Biochemist: The target is an anti-sigma factor antagonist from Micromonosporaceae: MAAAHDDMQPITQEPARQLVEVSVTDPLDTSATPRVRALLDDAAALRPADLVVDMTACTYVDATGIGMLLDVHRKVWRDGGRLTLRNLSPKVARTLQLARVDRVLHVTGTAVGPANASS

The starting binder is a nanobody: QVQLVESGGGVVQPGRSLRLSCAASGFTDSILQLGWYRQAPGKQRELVARIYRSGQIKNYADSVKGRFTISRDNSKNTMYLQMNSLKPEDTAVYYCAAQEPGARSPEKKHWGQGTQVTVSS

This is the structural model for those sequences.
């Protein structure tokens, strides 16, 4: 007597902890930051354990962009997660160092040596 | 009507790669999110990876982080899962799922019939 119309399958599980990856394709300046902020807010709303921001295509960042990254960091931290920036160009990495936020923002996979700064 | 068709499953040795495809058809609206789920024998179906809208936001289970990559080709309404460094614990039936944009009505996912992935020596 198999009469299953809909699959009465076990409930699909959403992971309690998850990695969310966001690719940023704009420079983080005054003109693009609102658009990027909206994207990162959407990702943070998923309450990730890890929010990884891939910065491969991000050519530079200014004070507005830094402020936005710090706001997103706080939002993710408040939910028990961690914001990670990945693949920063040497220029962007230096900008974060000069702004003294490299100890607050977790960064991995920073640029390979300056001799290989071609992309 | 709405259909999701998975392909690309197979039997491979540990450490090898496979690429799964999911072709979506019959949708009347833009697909909000597409995802891969898997179910091993005796276990519950679990999320593997999900991709949203423009492809800029991707979501991965911890167990596949760094090994699997989800992508989509909106011109073909096709989603892909590149699975590298496969392990025996990745053995499962893999299902494509799609969620249409909409109100907060009951979460309706459209499911494919699944494709078997077996990783063994």

Where do they meet?

Structural biologist: The structures and binding outcomes here are all predictions, with no measurements behind them. Numbering is sequential along each chain, with no antibody scheme applied.

The nanobody's CDR2 and adjoining framework lie along a target strand, where binder Gln56, Lys58 and Tyr60 form backbone hydrogen bonds with target Ser23, Glu21 and Leu19. Binder Tyr52, Gln56 and Ile57 also rest against a target helix carrying Leu39, Ala43 and Leu46. Salt bridges join binder Arg50 to target Glu14, and binder Lys65 to target Asp50.

Biochemist: What does the binder substitution K58N do?

Structural biologist: Lys58 pairs with target Glu21, backbone to backbone. The variant is predicted to bind far more weakly and has no reliable pose, so the starting nanobody remains the working design. Asparagine has the same backbone groups, so that contact alone doesn't explain the loss.

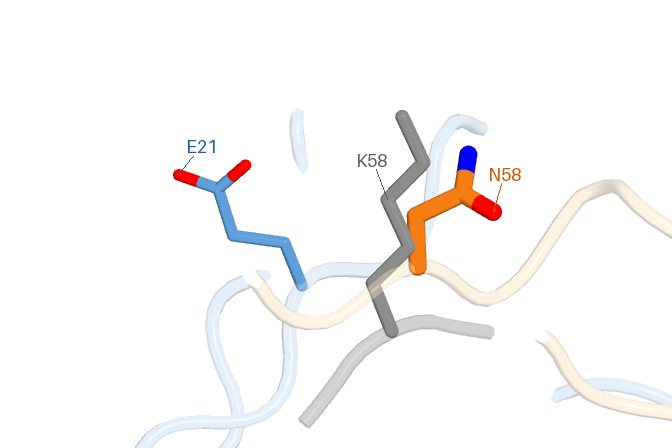
K58N beside target Glu21, with the old side chain gray, the new one orange and target residues blue. Here and below, any dashes link polar atoms that lie close in one sampled model; a bond that most other predictions lack is treated as absent in the text.

Biochemist: What about Y52L, I57F and K58H together?

Structural biologist: Tyr52 touches target Leu46, Ile57 sits against target Val22, Leu39 and Ala43, and Lys58 pairs with the strand. This variant scores far below the working design and cannot be placed with confidence. Phenylalanine may crowd the space between strand and helix, but any of the three could be responsible.

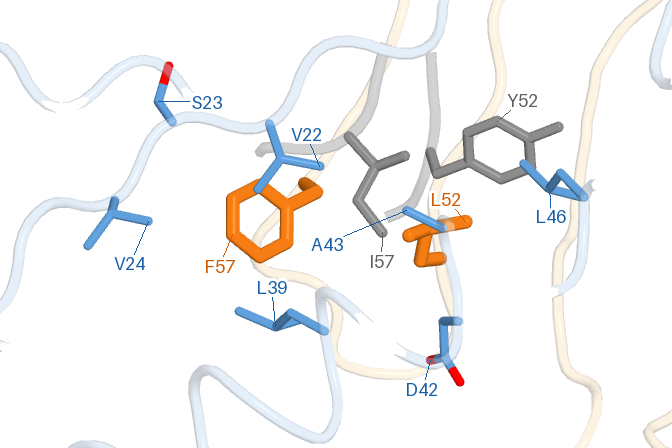
I57F and Y52L with target residues including Val22, Leu39, Ala43 and Leu46.

Biochemist: And Q99E, in CDR3?

Structural biologist: Gln99 has no lasting contact with the target. The substitution is predicted to improve binding and enters the working design. Glu99 makes no steady contact either, but binder Leu47 gains a backbone hydrogen bond with target Gln13, while binder Trp111 and the Lys109 backbone bond to target Gln9. The effect seems indirect, perhaps helping the nanobody receive the target's N-terminal loop.

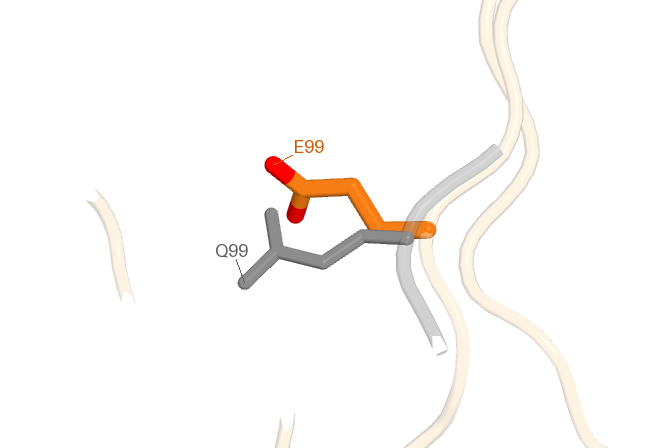
Q99E, with no target residue near enough to be drawn.

Biochemist: How do Y52H, R53Q and N59H fare?

Structural biologist: Tyr52 meets target Leu46, and Arg53 lies on target Leu39 while forming a salt bridge with Asp42. Asn59 hydrogen-bonds to target Gln18 and touches Val20. The combination is predicted to impair binding severely, leaving no trustworthy pose. Removing the positive charge facing Asp42 could contribute, though its share is unknown.

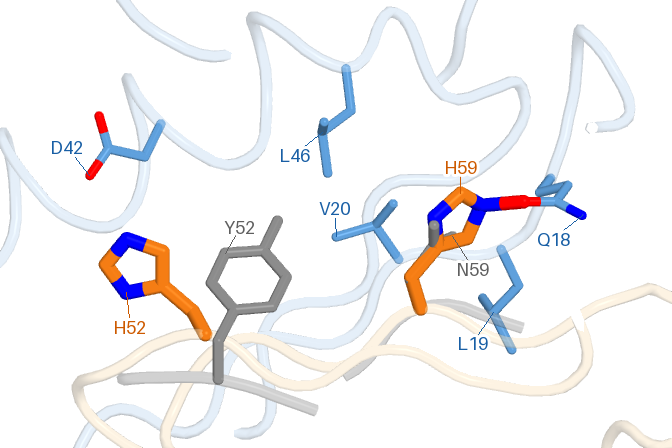
N59H and Y52H near target Gln18, Val20, Asp42 and Leu46.

Biochemist: What happens with Y52A, K58I and K108Y?

Structural biologist: Tyr52 leans on target Leu46, Lys58 pairs with target Glu21, and Lys108 only grazes target Gln9. The variant underperforms badly in silico, again without a dependable pose. It shares the loss of Lys58 with earlier unfavorable variants, but the cause cannot be singled out.

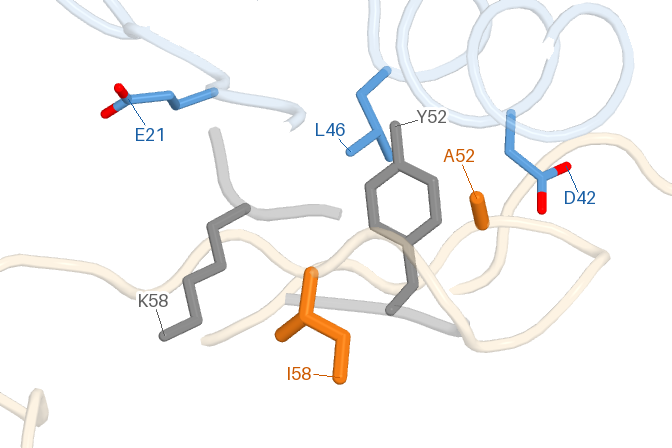
K58I and Y52A with target Glu21, Asp42 and Leu46.

Biochemist: And R53K with P106R?

Structural biologist: Arg53 contacts target Leu39 and pairs with the charge of Asp42, whereas Pro106 has no steady partner. This variant scores above the working design and replaces it. Lys53 keeps both interactions and also packs against Asp42, while Arg106 finds no lasting contact. Lysine may fit this helix surface better, although an indirect effect from position 106 is also possible.

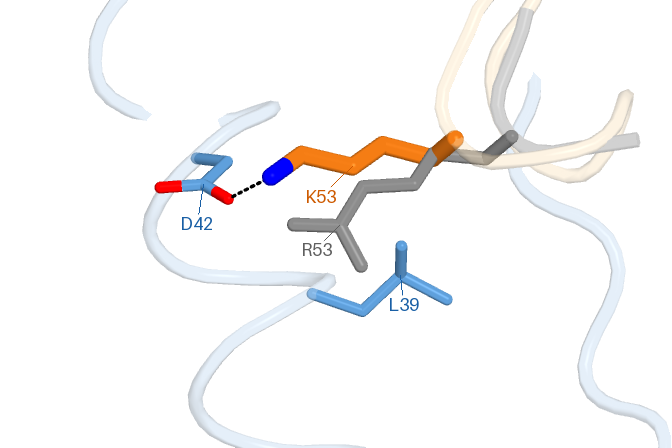
R53K beside target Leu39 and Asp42.

Biochemist: What comes of Q56L with E107G?

Structural biologist: Besides its backbone pairing with target Ser23, Gln56 makes hydrogen bonds to that residue's backbone and to target Thr25, and touches Leu39. Glu107 has no regular contact. Predicted binding is about the same, so neither substitution is kept. Leu56 retains the pairing and rests on target Ser23 and Leu39, and Gly107 stays unengaged. Nonpolar packing may offset the lost hydrogen bonds.

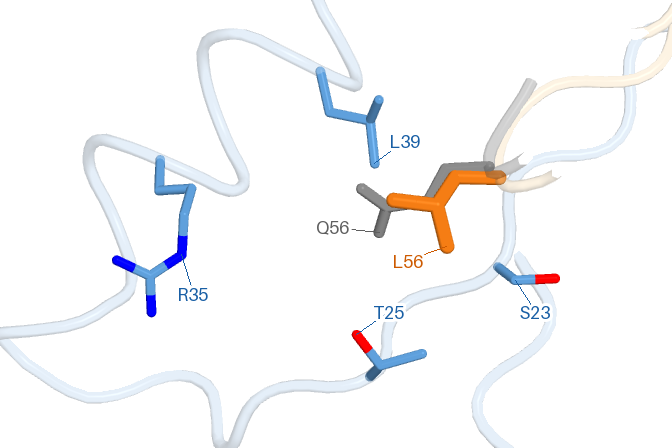
Q56L among target Ser23, Thr25, Arg35 and Leu39.

Biochemist: Suppose Q56L comes with N59V instead?

Structural biologist: Gln56 has those same contacts, and Asn59 bonds to target Gln18 and touches Val20. This variant is predicted to bind more tightly and becomes the working design. Leu56 holds on to target Ser23 and Leu39, while Val59 packs against Gln18 and Val20. A compact, nonpolar, strand-favoring valine plausibly suits this paired stretch. The earlier neutral result involving Q56L points toward position 59 without strictly isolating it.

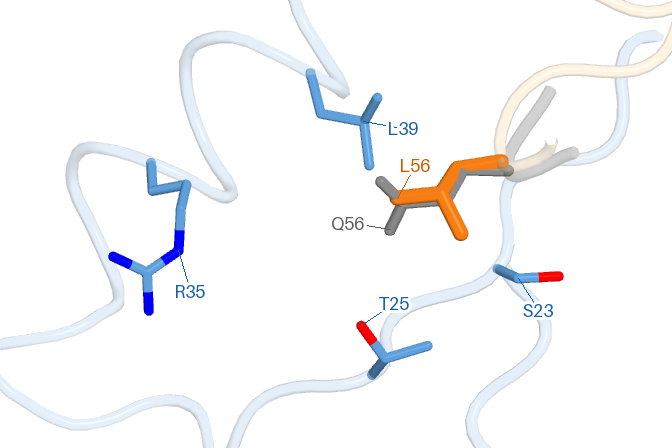
Q56L with target Ser23, Thr25, Arg35 and Leu39.

Biochemist: What about Q33N, Y52I and S105G?

Structural biologist: Of the old residues, only Tyr52 has a steady contact, with target Leu46. The variant outperforms the working design in silico, and all three substitutions carry forward. None of the new residues touches the target consistently, but binder Lys53 regains its packing against target Leu39 and Asp42 and its salt bridge, which had lapsed. CDR2 may settle differently, though no single substitution can take the credit.

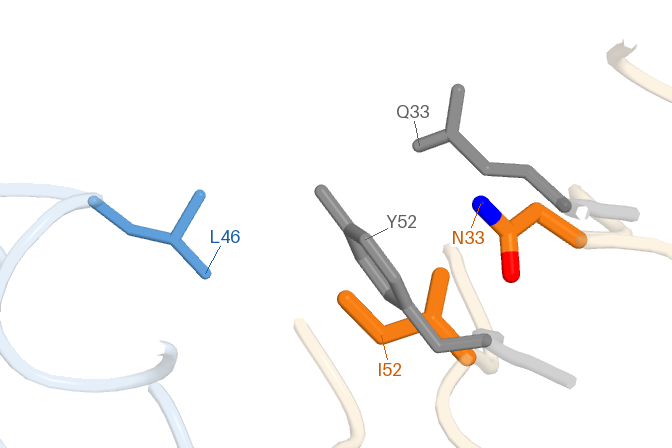
Y52I and Q33N with target Leu46.

Biochemist: How does V59N with K109R compare?

Structural biologist: Val59 rests on target Gln18 and Val20, and Lys109 just brushes target Gln9. The pair is predicted to impair binding greatly. The pose moves, Asn59 bonds to Gln18 while touching Val20, and Arg109 skims target Asp6, Met8 and Gln9. The restored hydrogen bond may be a poor exchange for valine's fit.

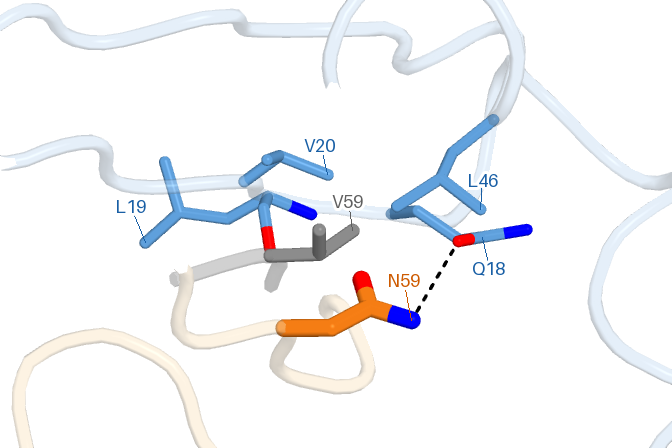
V59N near target Gln18, Leu19, Val20 and Leu46.

Biochemist: And K58Y with V59Q?

Structural biologist: Both old residues lie along the target strand, Lys58 at Glu21 and Val59 at Gln18 and Val20. The variant scores far below the working design. Yet Tyr58 keeps the backbone pairing, Gln59 keeps the packing and adds a hydrogen bond to Gln18, and binder Ile52 reaches target Leu46. These contacts don't account for the drop.

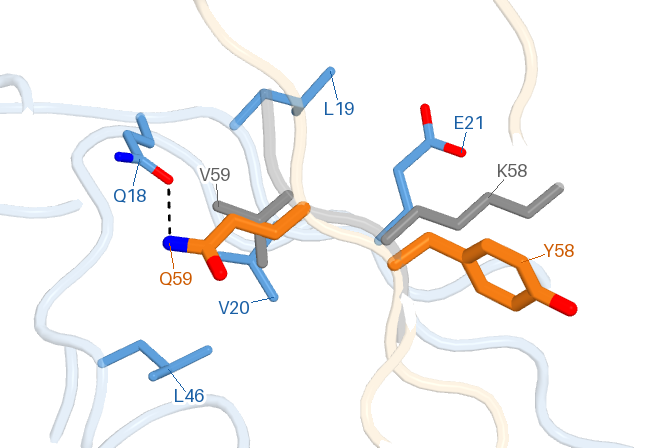
V59Q and K58Y with target Gln18, Val20, Glu21 and Leu46.

Biochemist: What if V59N is paired with K109E?

Structural biologist: Again, Val59 covers target Gln18 and Val20, with Lys109 at the fringe of target Gln9. Binding is predicted to be much weaker. In an altered pose, Asn59 bonds to Gln18 and touches Val20, while Glu109 has no stable contact. Similar losses with opposite charges at 109 make the shared V59N the likelier cause.

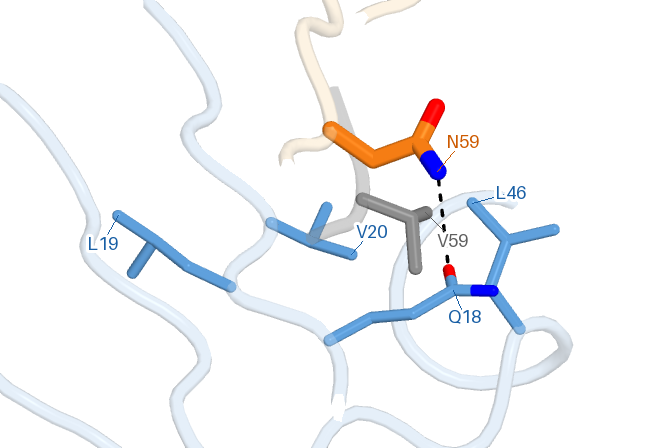
V59N beside target Gln18, Leu19, Val20 and Leu46.

Biochemist: What do two histidines do, K53H and V59H?

Structural biologist: Lys53 lies on target Leu39 and forms the salt bridge with Asp42, while Val59 meets target Gln18 and Val20. The variant underperforms in silico. His53 keeps the packing but trades the salt bridge for a hydrogen bond. His59 adds a bond to Gln18 and reaches target Leu46, but the nanobody shifts and its Asp62 loses a backbone bond with target Arg17. Either the lost charge or the added bulk could be at fault.

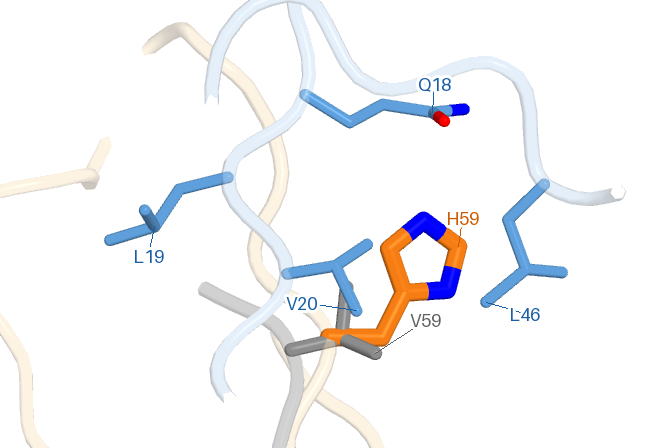
V59H with target Gln18, Leu19, Val20 and Leu46.

Biochemist: And K53S, V59N and K109R together?

Structural biologist: Lys53 engages target Leu39 and Asp42, Val59 meets target Gln18 and Val20, and Lys109 hardly reaches target Gln9. This variant is predicted to bind far more weakly, with a displaced pose. Ser53 only grazes the helix, and Arg109 has no steady partner. Asn59 touches Val20 and bonds to Gln18 and the backbone of target Leu19. Those bonds apparently cannot make up for what is removed.

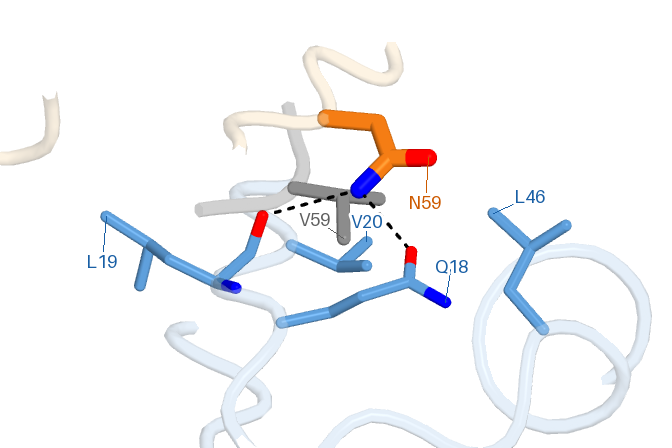
V59N among target Gln18, Leu19, Val20 and Leu46.

Biochemist: What does L56I do alone?

Structural biologist: Leu56 pairs with the backbone of target Ser23 and leans on Leu39. The substitution is predicted to impair binding. Ile56 keeps both contacts, but the pose changes: binder Lys53 stops packing against target Asp42, and binder Ile57 leaves target Leu39 and Ala43. Branching next to the backbone may ease these neighbors off the helix.

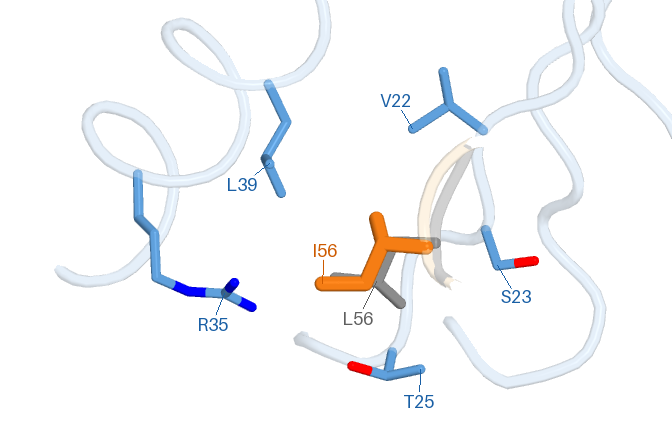
L56I near target Val22, Ser23, Thr25 and Leu39.

Biochemist: And L56Y?

Structural biologist: Leu56 starts from the same contacts with target Ser23 and Leu39. The variant scores about level with the working design, which keeps leucine. Tyr56 preserves both and adds packing against target Thr25 as the pose adjusts. There seems to be room for a ring, but no clear benefit.

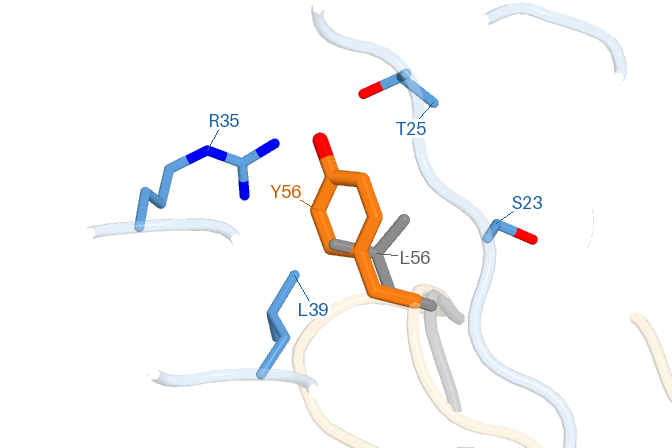
L56Y with target Ser23, Thr25, Arg35 and Leu39.

Biochemist: How about I57L?

Structural biologist: Ile57 sits against target Leu39, Asp42 and Ala43. Predicted binding is essentially unchanged, and isoleucine stays. Leu57 also reaches target Val20 and Val22, but the nanobody moves and its Lys53 loses its helix contacts, including the salt bridge. The gain and loss may cancel.

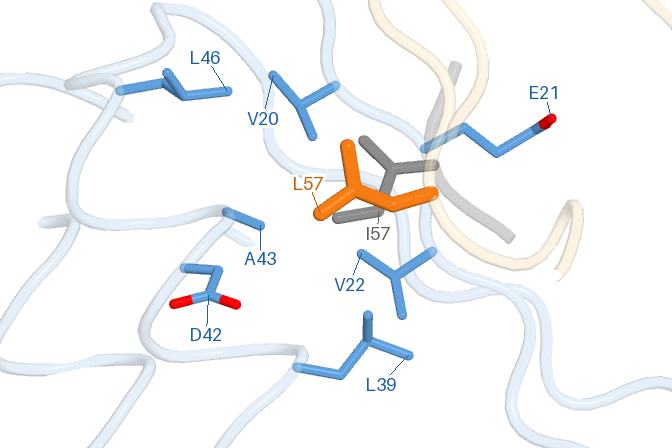
I57L among target residues including Val20, Val22, Leu39, Asp42 and Ala43.

Biochemist: What does V59F do?

Structural biologist: Val59 packs against target Gln18 and Val20. The variant scores far below the working design. Phe59 keeps those contacts and reaches target Leu46, and binder Tyr60 now touches target Glu21, but binder Asp62 loses its backbone bond with target Arg17. That bond also disappears in the K53H and V59H variant, suggesting that a ring at 59 disturbs the neighboring backbone pairing.

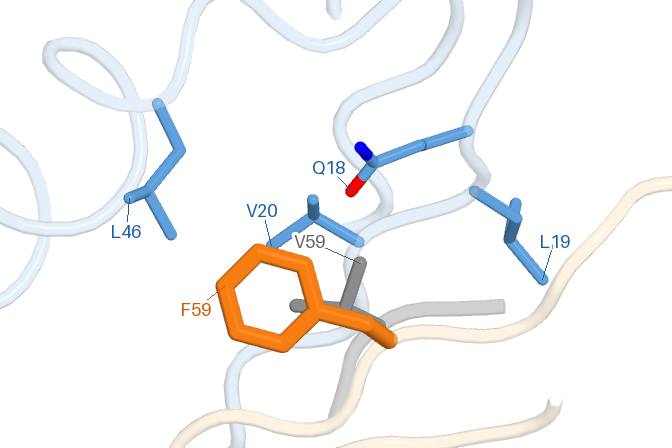
V59F beside target Gln18, Leu19, Val20 and Leu46.

Biochemist: Which design comes out best overall?

Structural biologist: The one carrying Q33N, Y52I, R53K, Q56L, N59V, Q99E, S105G and P106R. It is predicted to bind far more tightly than the starting nanobody, with a confidently modelled interface.

Its sequence is: QVQLVESGGGVVQPGRSLRLSCAASGFTDSILNLGWYRQAPGKQRELVARIIKSGLIKVYADSVKGRFTISRDNSKNTMYLQMNSLKPEDTAVYYCAAEEPGARGREKKHWGQGTQVTVSS

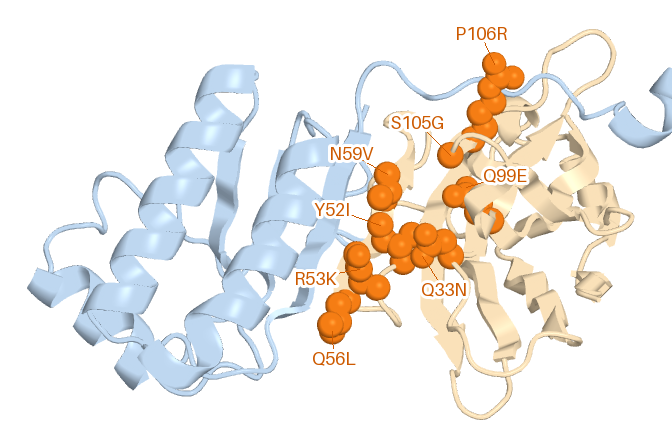
The whole final complex, with the target pale blue, the binder pale orange and side chains that differ from the start as orange spheres.

Biochemist: So what does this target want from a binder?

Structural biologist: The predictions favor extended backbone pairing, with binder positions 56, 58, 60 and 62 meeting target Ser23, Glu21, Leu19 and Arg17. The binder's framework residues Tyr37, Arg45, Leu47 and Trp111 hold the target loop between Gln9 and Pro15, apparently helped indirectly by binder Glu99. Positive side chains at binder positions 50, 53 and 65 complement target Glu14, Asp42 and Asp50.

Within CDR2, they favor lysine at 53, an aliphatic isoleucine or leucine at 57 against the helix, and compact valine at 59. Position 56 accepts leucine or tyrosine but does less well with isoleucine, and 52 needs no aromatic ring.

They argue against polar or bulky residues at 59 and against replacing Lys58, since every variant lacking it scores far lower, for reasons the contacts leave open. Removing the charge at 53 also looks risky, though it occurs only alongside other substitutions. Extra side-chain contacts bring no predicted gain here when they cost backbone pairing or the salt bridge to the helix.